# Fitting an antibody to a BcepMu gp16 family protein

The target was a phage-associated protein of the BcepMu gp16 family. Its binding site combined a nonpolar patch on helices, an adjoining loop and a rim of charged side chains.

Target sequence: MPNSTINEQARREAREALERKGQTAKDFAEKHQLNPSTVYAVLSGQSQCRRGEAHRAAVLLGIKDGVIAQ

Starting antibody Fv: VH: QVQLVQSGAEVKKPGASVKVSCKAFGYTFTDYDMHWVRQAPGQGLEWVGWIDLDDGDTNYAQKFQGRVTMTRDTSISTAYMELSRLRSDDTAVYYCARDLPYTVLYAYLAYWGQGTMVTVSS VL: DIQMTQSPSSVSASVGDRVTIACRASQSGYFRINWYQQRPGKAPQLLIYANKIRASGVPSRFSGSGSGTDFTLTINSLQPEDFATYYCQQGSIYRATFGGGTKLEIK

Backbone model:
């Protein structure tokens, strides 16, 4: 299990960063071709981010380590 | 290709202000934040702050709060940094640098201007 | 504020040597560290981001690692073009602080 305190701070910061850019979770999901419900679950802490889509969402949000080719 | 072109060197007296410009080419100017980083002669890099080029929101390092103002003119794709009440220890090369976010929280400074030498001497 | 402390401040080495440069955060946390190379008279250039990912075109002799508060840049088999100053940076969009730098000089 990831450290819940660190993960919650990262989730809060990710929500704040989206807000700074005027971006909803739905907008983020559409931009990155993700299911909006997956992004909501990742931002809320409901997902453990083990599946490929949830993993990709978590990495793009800065909540989880991972390699994203650019 | 992405290019950032800065205004020329400045010589200022203590107490004056300086305004450095940074013109962007090769990308949609408002899509990325612009950072300013300075480097005193023989010293390391010091982050000054950033400006969100779309809405003008800014974030300054605490050391510069109250003395720095970052602005932009989107019509000419140009960012500005103004530093007021200059002192001799503000002598530095000032860089603009465009970020490249790799997550919503993290970015690196992908493209750098050539630097602007600002010399503050009596 | 989080301080990034680099060590050593300078190092002398020869072509072919292996060099390790350290970067330490002043507090624990979730960090993604970027590394930049700056040659004399030039603007810095990105070398490594997200602790360990090499930027496009960066040779494989450069590697980044670390966790917690301690991060390293390793240069294997130094080349003449590697003699430069190296900076770590906390990559957060809110707290983009640099380390003090490490100057790598030819012996």
């Amino acid at each position: 299990m990831p450290n819940s305190t660190i993960n919650e701070q990262a989730r809060r910061e990710a929500r704040e960063a989206l807000e700074r850019k005027g971006q909803t979770a739905k907008d983020f999901a559409e931009k990155h071709q993700l299911n909006p419900s997956t992004v909501y679950a990742v931002l809320s802490g409901q997902s453990q981010c083990r599946r490929g889509e949830a993993h990709r969402a978590a990495v793009l949000l800065g909540i989880k380590d991972g390699v994203i080719a650019q | 290709q992405v290019q950032l072109v800065q205004s020329g060197a400045e010589v200022k007296k203590p107490g004056a202000s300086v305004k450095v410009s940074c013109k962007a080419f090769g990308y949609t100017f408002t899509d990325y934040d612009m950072h300013w980083v300075r480097q005193a002669p023989g010293q390391g890099l010091e982050w000054v702050g950033w400006i969100d080029l779309d809405d003008g929101d800014t974030n300054y390092a605490q050391k510069f709060q109250g003395r720095v103002t970052m602005t932009r003119d989107t019509s000419i794709s140009t960012a500005y940094m103004e530093l007021s009440r200059l002192r001799s220890d503000d002598t530095a090369v000032y860089y603009c640098a465009r970020d490249l976010p790799y997550t919503v929280l993290y970015a690196y400074l992908a493209y750098w201007g050539q630097g602007t030498m600002v010399t503050v001497s009596s | 504020d989080i301080q990034m402390t680099q060590s050593p401040s300078s190092v002398s080495a020869s072509v072919g040597d292996r060099v390790t440069i350290a970067c330490r955060a002043s507090q624990s946390g979730y960090f993604r560290i970027n590394w930049y190379q700056q040659r004399p008279g030039k603007a810095p250039q990105l070398l490594i981001y997200a602790n360990k990912i090499r930027a496009s075109g960066v040779p494989s002799r450069f590697s980044g690692s670390g966790s917690g508060t301690d991060f390293t840049l390793t240069i294997n088999s130094l080349q003449p073009e590697d003699f430069a100053t190296y900076y770590c940076q906390q990559g957060s969009i809110y707290r983009a602080t640099f380390g003090g730098g490490t100057k790598l000089e030819i012996k």

All structures and outcomes here were predicted by computation, and none was measured. Antibody residues carry H: or L: for the heavy or light chain and are numbered sequentially along each chain; target residues have no prefix.

At the start, CDR-H3 lay against Ala14, Ala17, Leu18 and the stretch from Leu60 to Gly62. Heavy-chain aspartates paired with Arg20 and Lys21, while light-chain arginines paired with Glu13 and Asp65. Each new design was built from the best design so far and compared with it.

## CDR-H3 and the nonpolar patch

The first design, H:Pro101Ile with H:Val104Leu, was computed to be favorable, and both changes were kept. The leucine retained valine's contacts with Ala14, Ala17, Leu18 and Leu61 and its backbone hydrogen bond to Leu60, and also reached Phe28. The isoleucine only grazed Val59.

The antibody shifted, giving up heavy-chain contacts with Arg20 as H:Asp54 met Lys31 and H:Tyr102 met His32. Leucine may have filled the patch better, although removing proline could also have reshaped the loop.

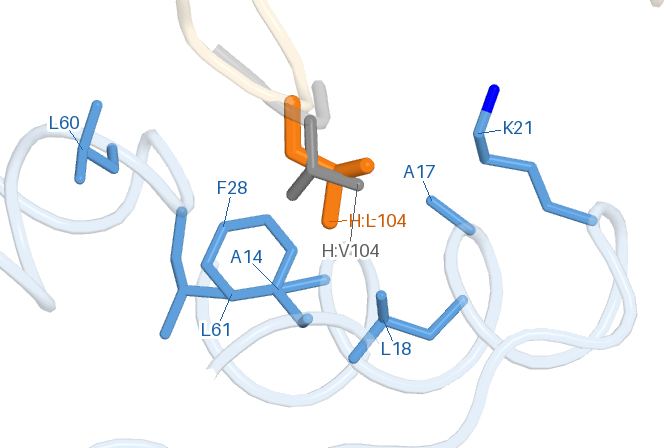
H:Val104Leu near Ala14, Leu18, Phe28 and Leu61, with the old side chain gray, the new one orange and target residues blue. These views use one predicted model apiece and draw its polar contacts as dashes; the text counts only contacts that most of the models share.

Combining H:Tyr102Ser, H:Thr103Pro and L:Tyr94Met was computed to be unfavorable. Proline settled against Leu60, but replacing the tyrosines removed their packing on His32, Ala17 and Arg20, and H:Asp54 lost its salt bridge to Lys31. New light-chain contacts at Asp65 and Gly66 apparently did not compensate.

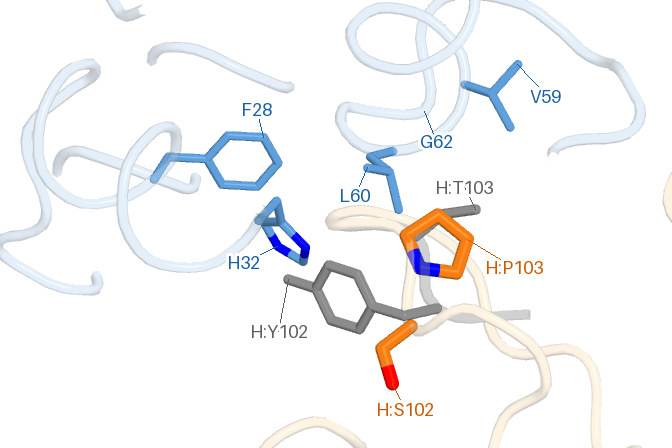
H:Thr103Pro and H:Tyr102Ser beside Phe28, His32 and Leu60.

On its own, H:Thr103Ser was computed to be favorable and was carried forward. Like threonine, serine merely brushed Val59, Leu60 and Gly62, but neighboring H:Tyr102 now rested on Leu60. Dropping a methyl group may have let the loop sit closer.

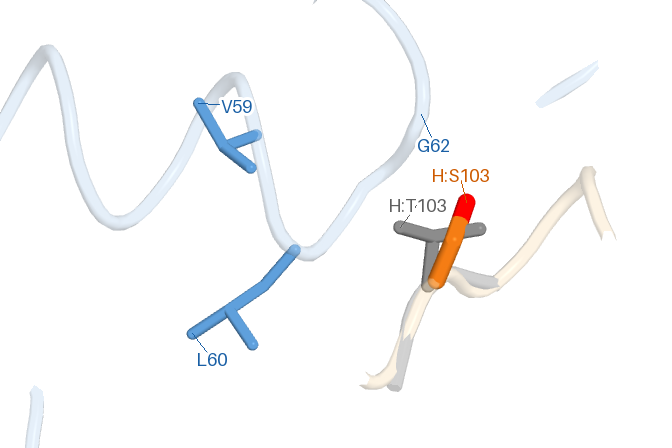
H:Thr103Ser beside Val59, Leu60 and Gly62.

A design with H:Leu105Ser, L:Tyr30Phe and L:Arg32Pro was computed to be strongly unfavorable. It could not be placed reliably on the target. Previously, H:Leu105 had covered Glu13, Ala14 and Gly62, L:Tyr30 had touched Ile6, and L:Arg32 had bonded to Asp65 and the Gly62 backbone. Losing nonpolar bulk and a charge pair together was a plausible cause.

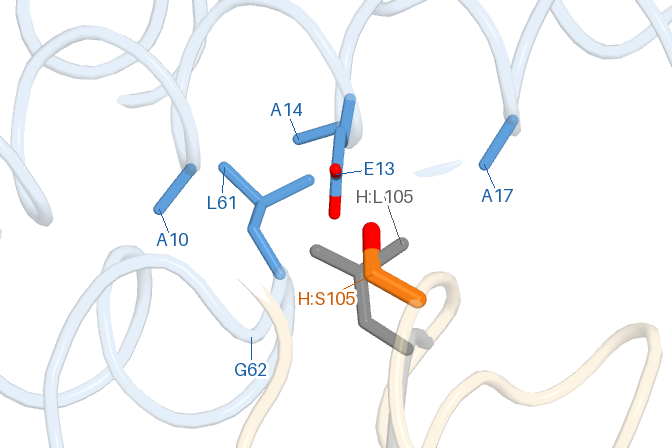
H:Leu105Ser with Glu13, Ala14 and Gly62.

The prediction for H:Asp52Ala, H:Tyr102Arg and H:Ser103Tyr was also strongly unfavorable, again without a dependable structure. Alanine could not replace aspartate's salt bridges to Lys21 and Lys31. Arginine put a charge where tyrosine had lain against Phe28, His32 and Leu60, and a ring at H:103 may have crowded the loop.

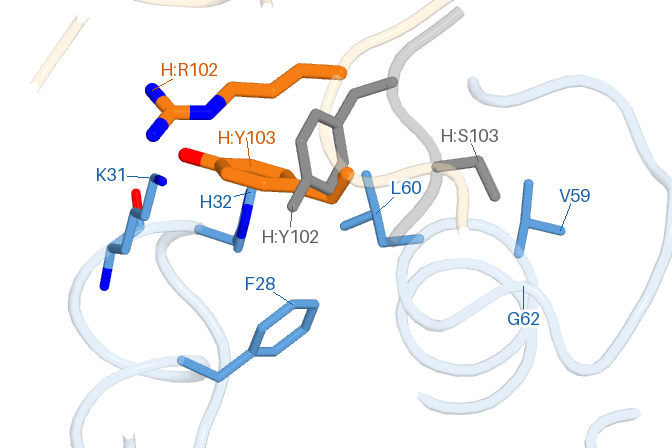
H:Ser103Tyr and H:Tyr102Arg laid onto the earlier pose, near Phe28, His32 and Leu60.

## The light chain and the target's loops

Together, H:Tyr106Arg, L:Tyr30Asp and L:Ile93Tyr were computed to be favorable, giving a new best design so far. Arginine still packed against Gly62 and added a hydrogen bond to its backbone, which is accessible because glycine has no side chain. L:Asp30 traded packing on Ile6 for glancing contact with Gln9 and Ala10, while L:93 had no steady partner before or after. The hydrogen bond may have helped, but its effect was not isolated.

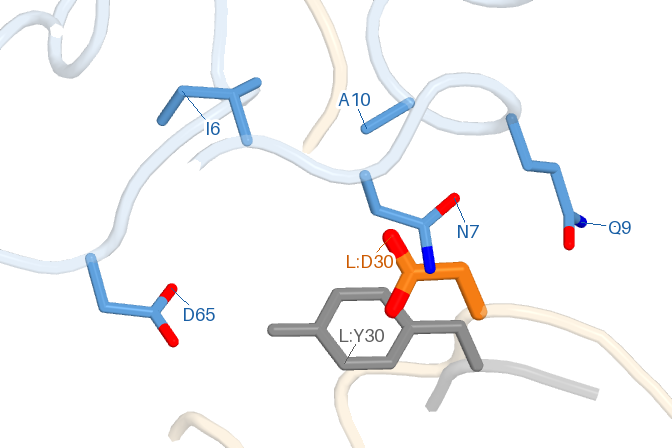
L:Tyr30Asp near Ile6, Asn7, Gln9 and Ala10.

L:Phe31Leu, L:Ile53Phe and L:Arg95Pro gave a strongly unfavorable prediction. None of the replaced residues had been in steady contact with the target. The new phenylalanine skimmed Asp65, L:Tyr93 gained a hydrogen bond to Glu13, and L:Tyr94 left Ala17. These small differences did not explain so large a setback, though proline might have distorted CDR-L3.

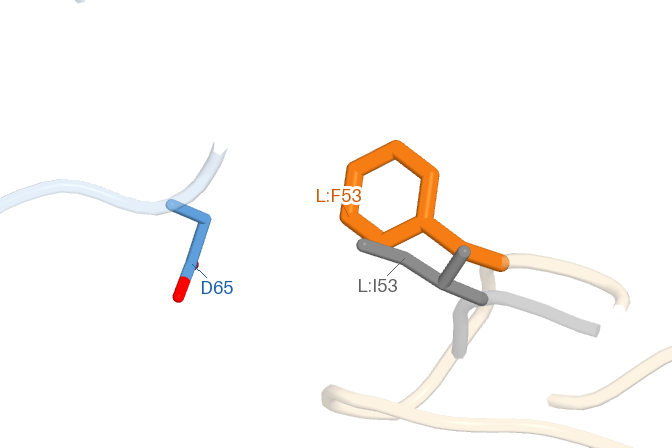
L:Ile53Phe beside Asp65.

The single change L:Arg54Leu was computed to be roughly neutral and was not kept. Neither side chain engaged the target.

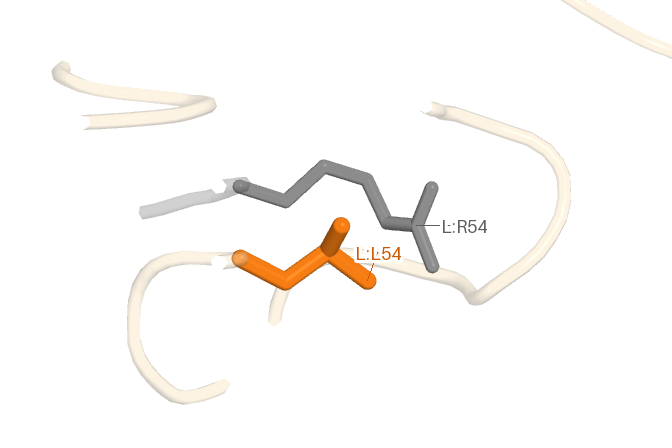
L:Arg54Leu, with no target residue close enough to show.

## The charged rim and the flanks of CDR-H3

The next design carried H:Asp55Tyr, H:Tyr102Phe and H:Leu105Thr and was computed to be unfavorable. Phenylalanine preserved the ring's contacts, and H:55 went from grazing Lys21 to resting on Gln23. Threonine kept Ala14 and hydrogen-bonded to the Leu61 backbone, but lost leucine's packing on Glu13 and Gly62. H:Asp52 also let go of Lys31. Those losses may have outweighed a new salt bridge from H:Arg106 to Glu13.

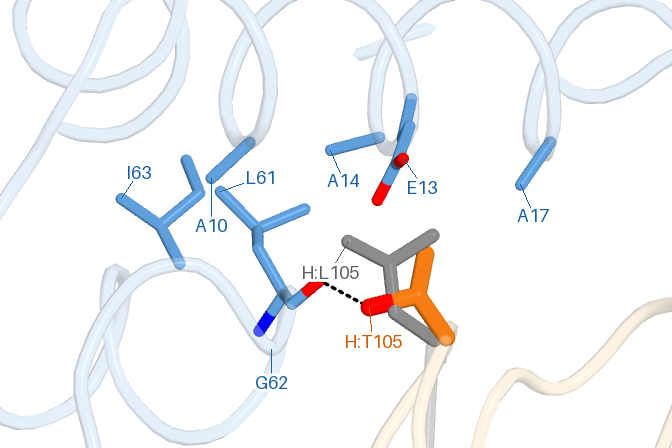
H:Leu105Thr among Glu13, Ala14, Leu61 and Gly62.

H:Asp52Glu, H:Leu53Ala and H:Ala107Lys were computed to be favorable, and all three were adopted. Glutamate paired only with Lys21, whereas aspartate had also reached Lys31. The other two positions made no steady contact in either form, and several contacts elsewhere disappeared, so the interface offered no clear reason for the gain.

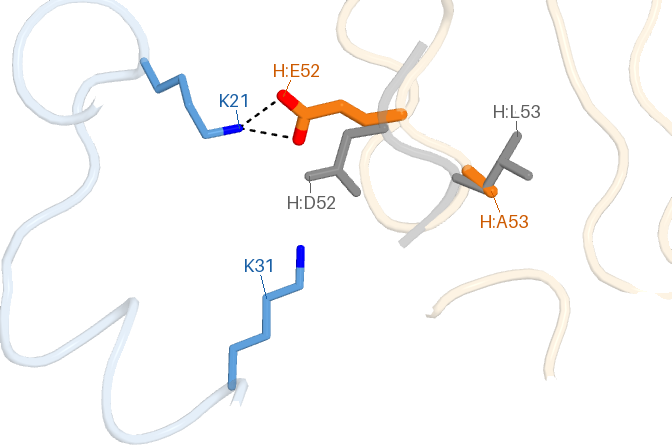
H:Asp52Glu and H:Leu53Ala near Lys21 and Lys31.

With H:Arg106Tyr, L:Arg32Pro and L:Ala50Pro, the computed result was strongly unfavorable. Tyrosine stayed against Gly62 but lacked arginine's hydrogen bond, and neither proline engaged Asp65. Removing both polar links to this target loop probably hurt, and the prolines may also have strained the antibody's backbone.

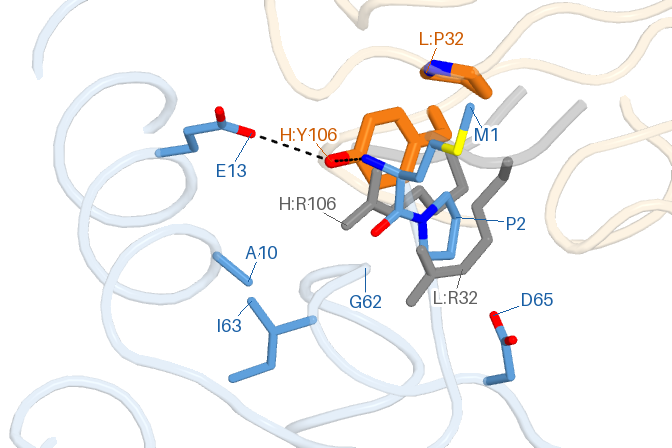
H:Arg106Tyr and L:Arg32Pro near Gly62, Ile63 and Asp65.

H:Glu52Asp, H:Tyr108Arg and L:Tyr94Asp were computed to be unfavorable as a set. H:52 switched from Lys21 to Lys31, H:108 still only brushed Asp65, and L:94 exchanged packing on Arg20 for a salt bridge. Meanwhile, H:Tyr102 left Phe28 and L:Tyr93 left Ala17. The added charge pairing may have been worth less than the lost aromatic packing.

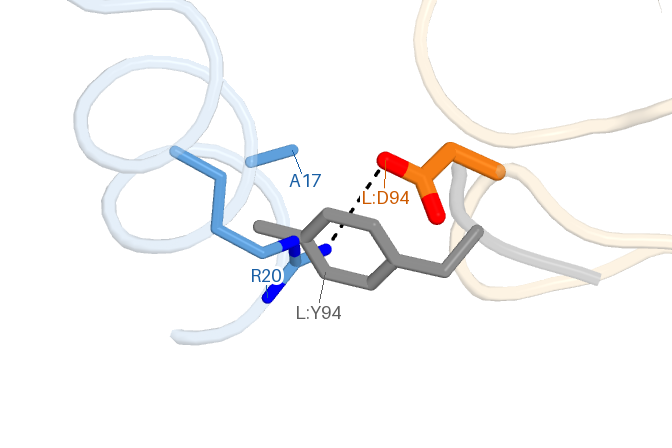
L:Tyr94Asp near Ala17 and Arg20, with the old antibody laid onto the new pose.

Pairing H:Ser103Lys with L:Tyr93Trp was computed to be strongly unfavorable. Where serine had lightly touched the stretch from Val59 to Gly62, lysine reached to His32 and the similarly charged Lys31, and H:Tyr102 lost Phe28. Tryptophan kept Ala17 but not Lys21. A long, positive side chain at H:103 may have disturbed the loop's fit.

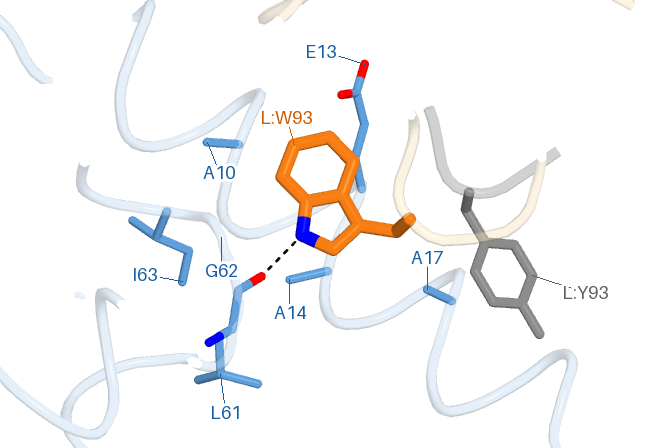
L:Tyr93Trp with Glu13, Ala14 and Ala17.

Tested alone, H:Glu52Asp was computed to be about neutral, so glutamate stayed. Aspartate bridged to Lys31 as well as Lys21, with no evident benefit. This suggested that the earlier gain with H:Asp52Glu owed more to the changes accompanying it.

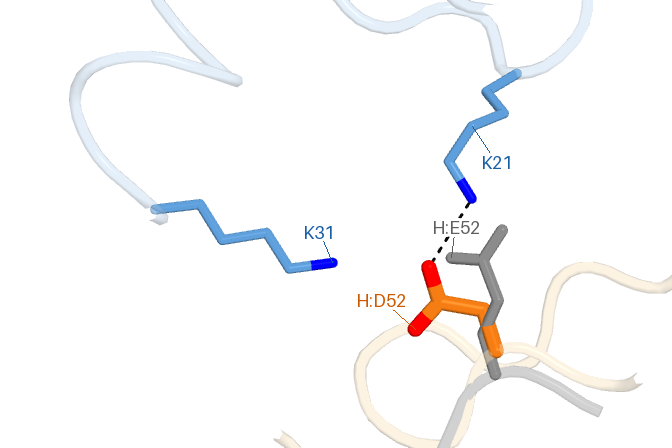
H:Glu52Asp beside Lys21 and Lys31.

## The central patch and its neighbors

For H:Leu104Ala with H:Arg106Asn, the prediction was strongly unfavorable, and no reliable arrangement emerged. Alanine was probably too short to fill leucine's place among Ala14, Ala17, Leu18 and Leu61. Asparagine may also have fallen short of the Gly62 backbone that arginine had reached.

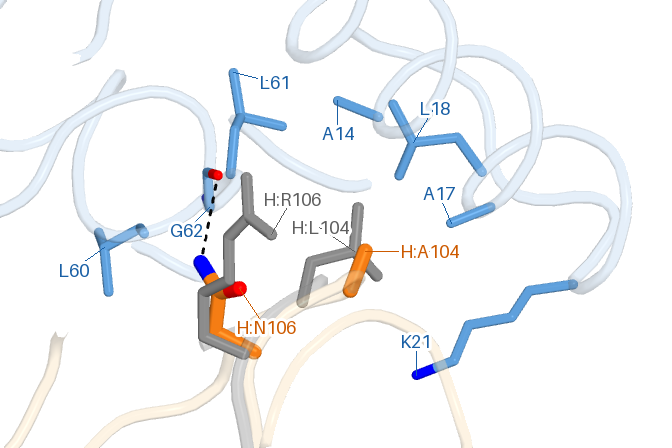
H:Leu104Ala and H:Arg106Asn with Ala14, Leu18, Leu61 and Gly62.

H:Tyr102Asn, L:Tyr93Arg and L:Tyr94Trp were computed to make little difference and were set aside. Asparagine held His32 but lost Phe28 and Leu60, while arginine left Ala17 and put a positive charge near Lys21. Tryptophan covered Ala17 as well as Arg20, and new packing appeared on Asp65, Gly66 and Ile68. Gains and losses may have cancelled.

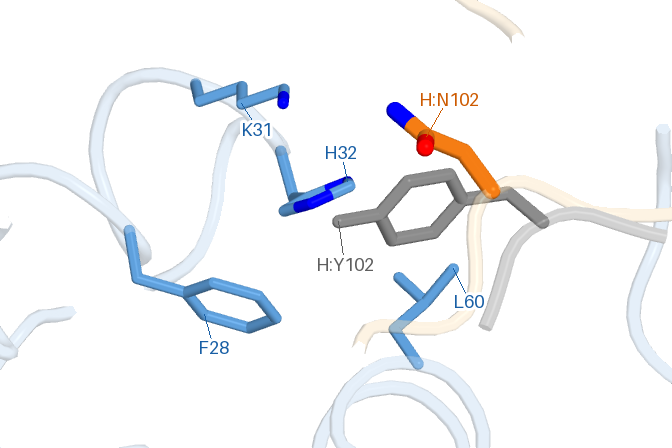
H:Tyr102Asn near Phe28, His32 and Leu60.

A design combining H:Glu52Asp, L:Phe31Leu and L:Tyr94Asn was likewise computed to be about neutral and was not retained. Aspartate again reached both lysines, L:31 stayed out of contact, and asparagine only skimmed Ala17 and Arg20. The ring at L:94 therefore seemed dispensable in this setting.

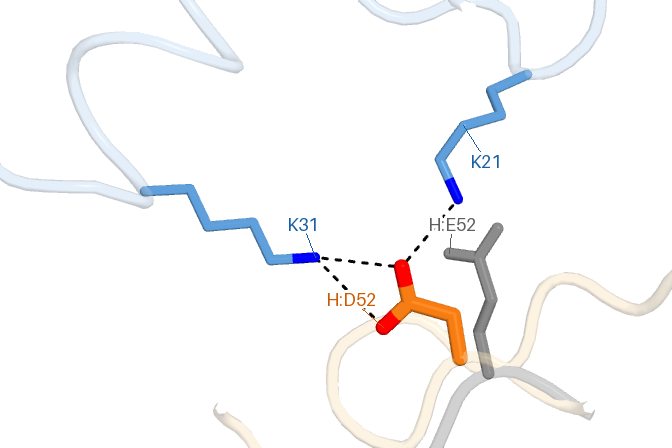
H:Glu52Asp with Lys21 and Lys31.

L:Arg32His with L:Tyr93Val was computed to be unfavorable. Histidine, usually uncharged, made a hydrogen bond to Asp65 in place of arginine's salt bridge and packing. Valine lost tyrosine's contacts with Ala17 and Lys21. Either loss could have accounted for the result.

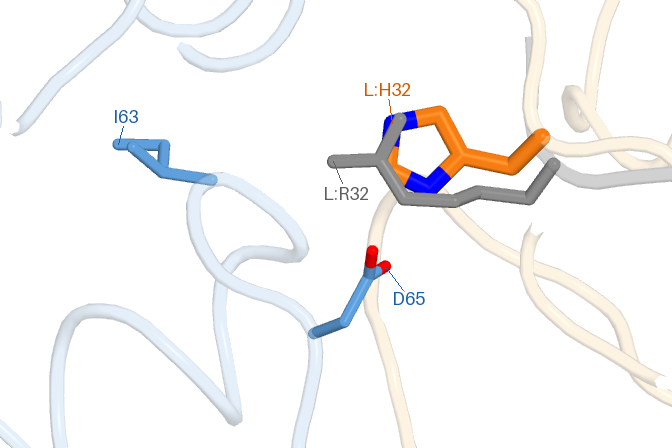
L:Arg32His beside Ile63 and Asp65.

## What this target wants from a binder

The best design overall combined H:Asp52Glu, H:Leu53Ala, H:Pro101Ile, H:Thr103Ser, H:Val104Leu, H:Tyr106Arg, H:Ala107Lys, L:Tyr30Asp and L:Ile93Tyr. It was computed to be far more favorable than the start, with a confidently predicted interface.

Final sequence: VH: QVQLVQSGAEVKKPGASVKVSCKAFGYTFTDYDMHWVRQAPGQGLEWVGWIEADDGDTNYAQKFQGRVTMTRDTSISTAYMELSRLRSDDTAVYYCARDLIYSLLRKYLAYWGQGTMVTVSS VL: DIQMTQSPSSVSASVGDRVTIACRASQSGDFRINWYQQRPGKAPQLLIYANKIRASGVPSRFSGSGSGTDFTLTINSLQPEDFATYYCQQGSYYRATFGGGTKLEIK

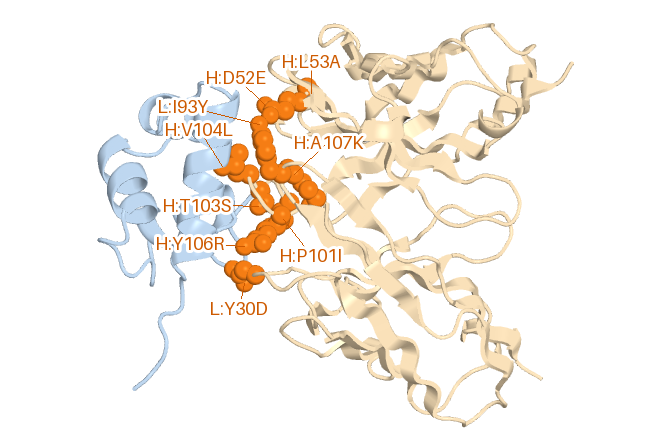
The final complex, with the target pale blue, the antibody pale orange and the changed side chains as orange spheres.

The predictions favored a nonpolar center secured by backbone hydrogen bonds. H:Leu104 filled the patch around Leu18 and Leu61, H:Leu105 covered Glu13, Ala14 and Gly62, and their backbones bonded to Leu60 and Leu61, respectively. Beside them, a small serine suited H:103, the only improvement traced to a single change, and arginine at H:106 supplied a hydrogen bond to Gly62.

Around the rim, the predictions favored complementary charges: CDR-H2 acids facing Lys21 and Lys31, with either acid serving at H:52, and L:Arg32 facing Asp65. L:Asp30 added a hydrogen bond to Asn7. Tyrosines at H:102, L:93 and L:94 provided packing, though one design replaced all three at no clear cost.

The predictions argued against shrinking the central leucines, putting bulk at H:103, replacing L:Arg32 or introducing prolines into the binding loops. Each of those warnings came from designs with several changes, so the share owed to any one residue remained uncertain.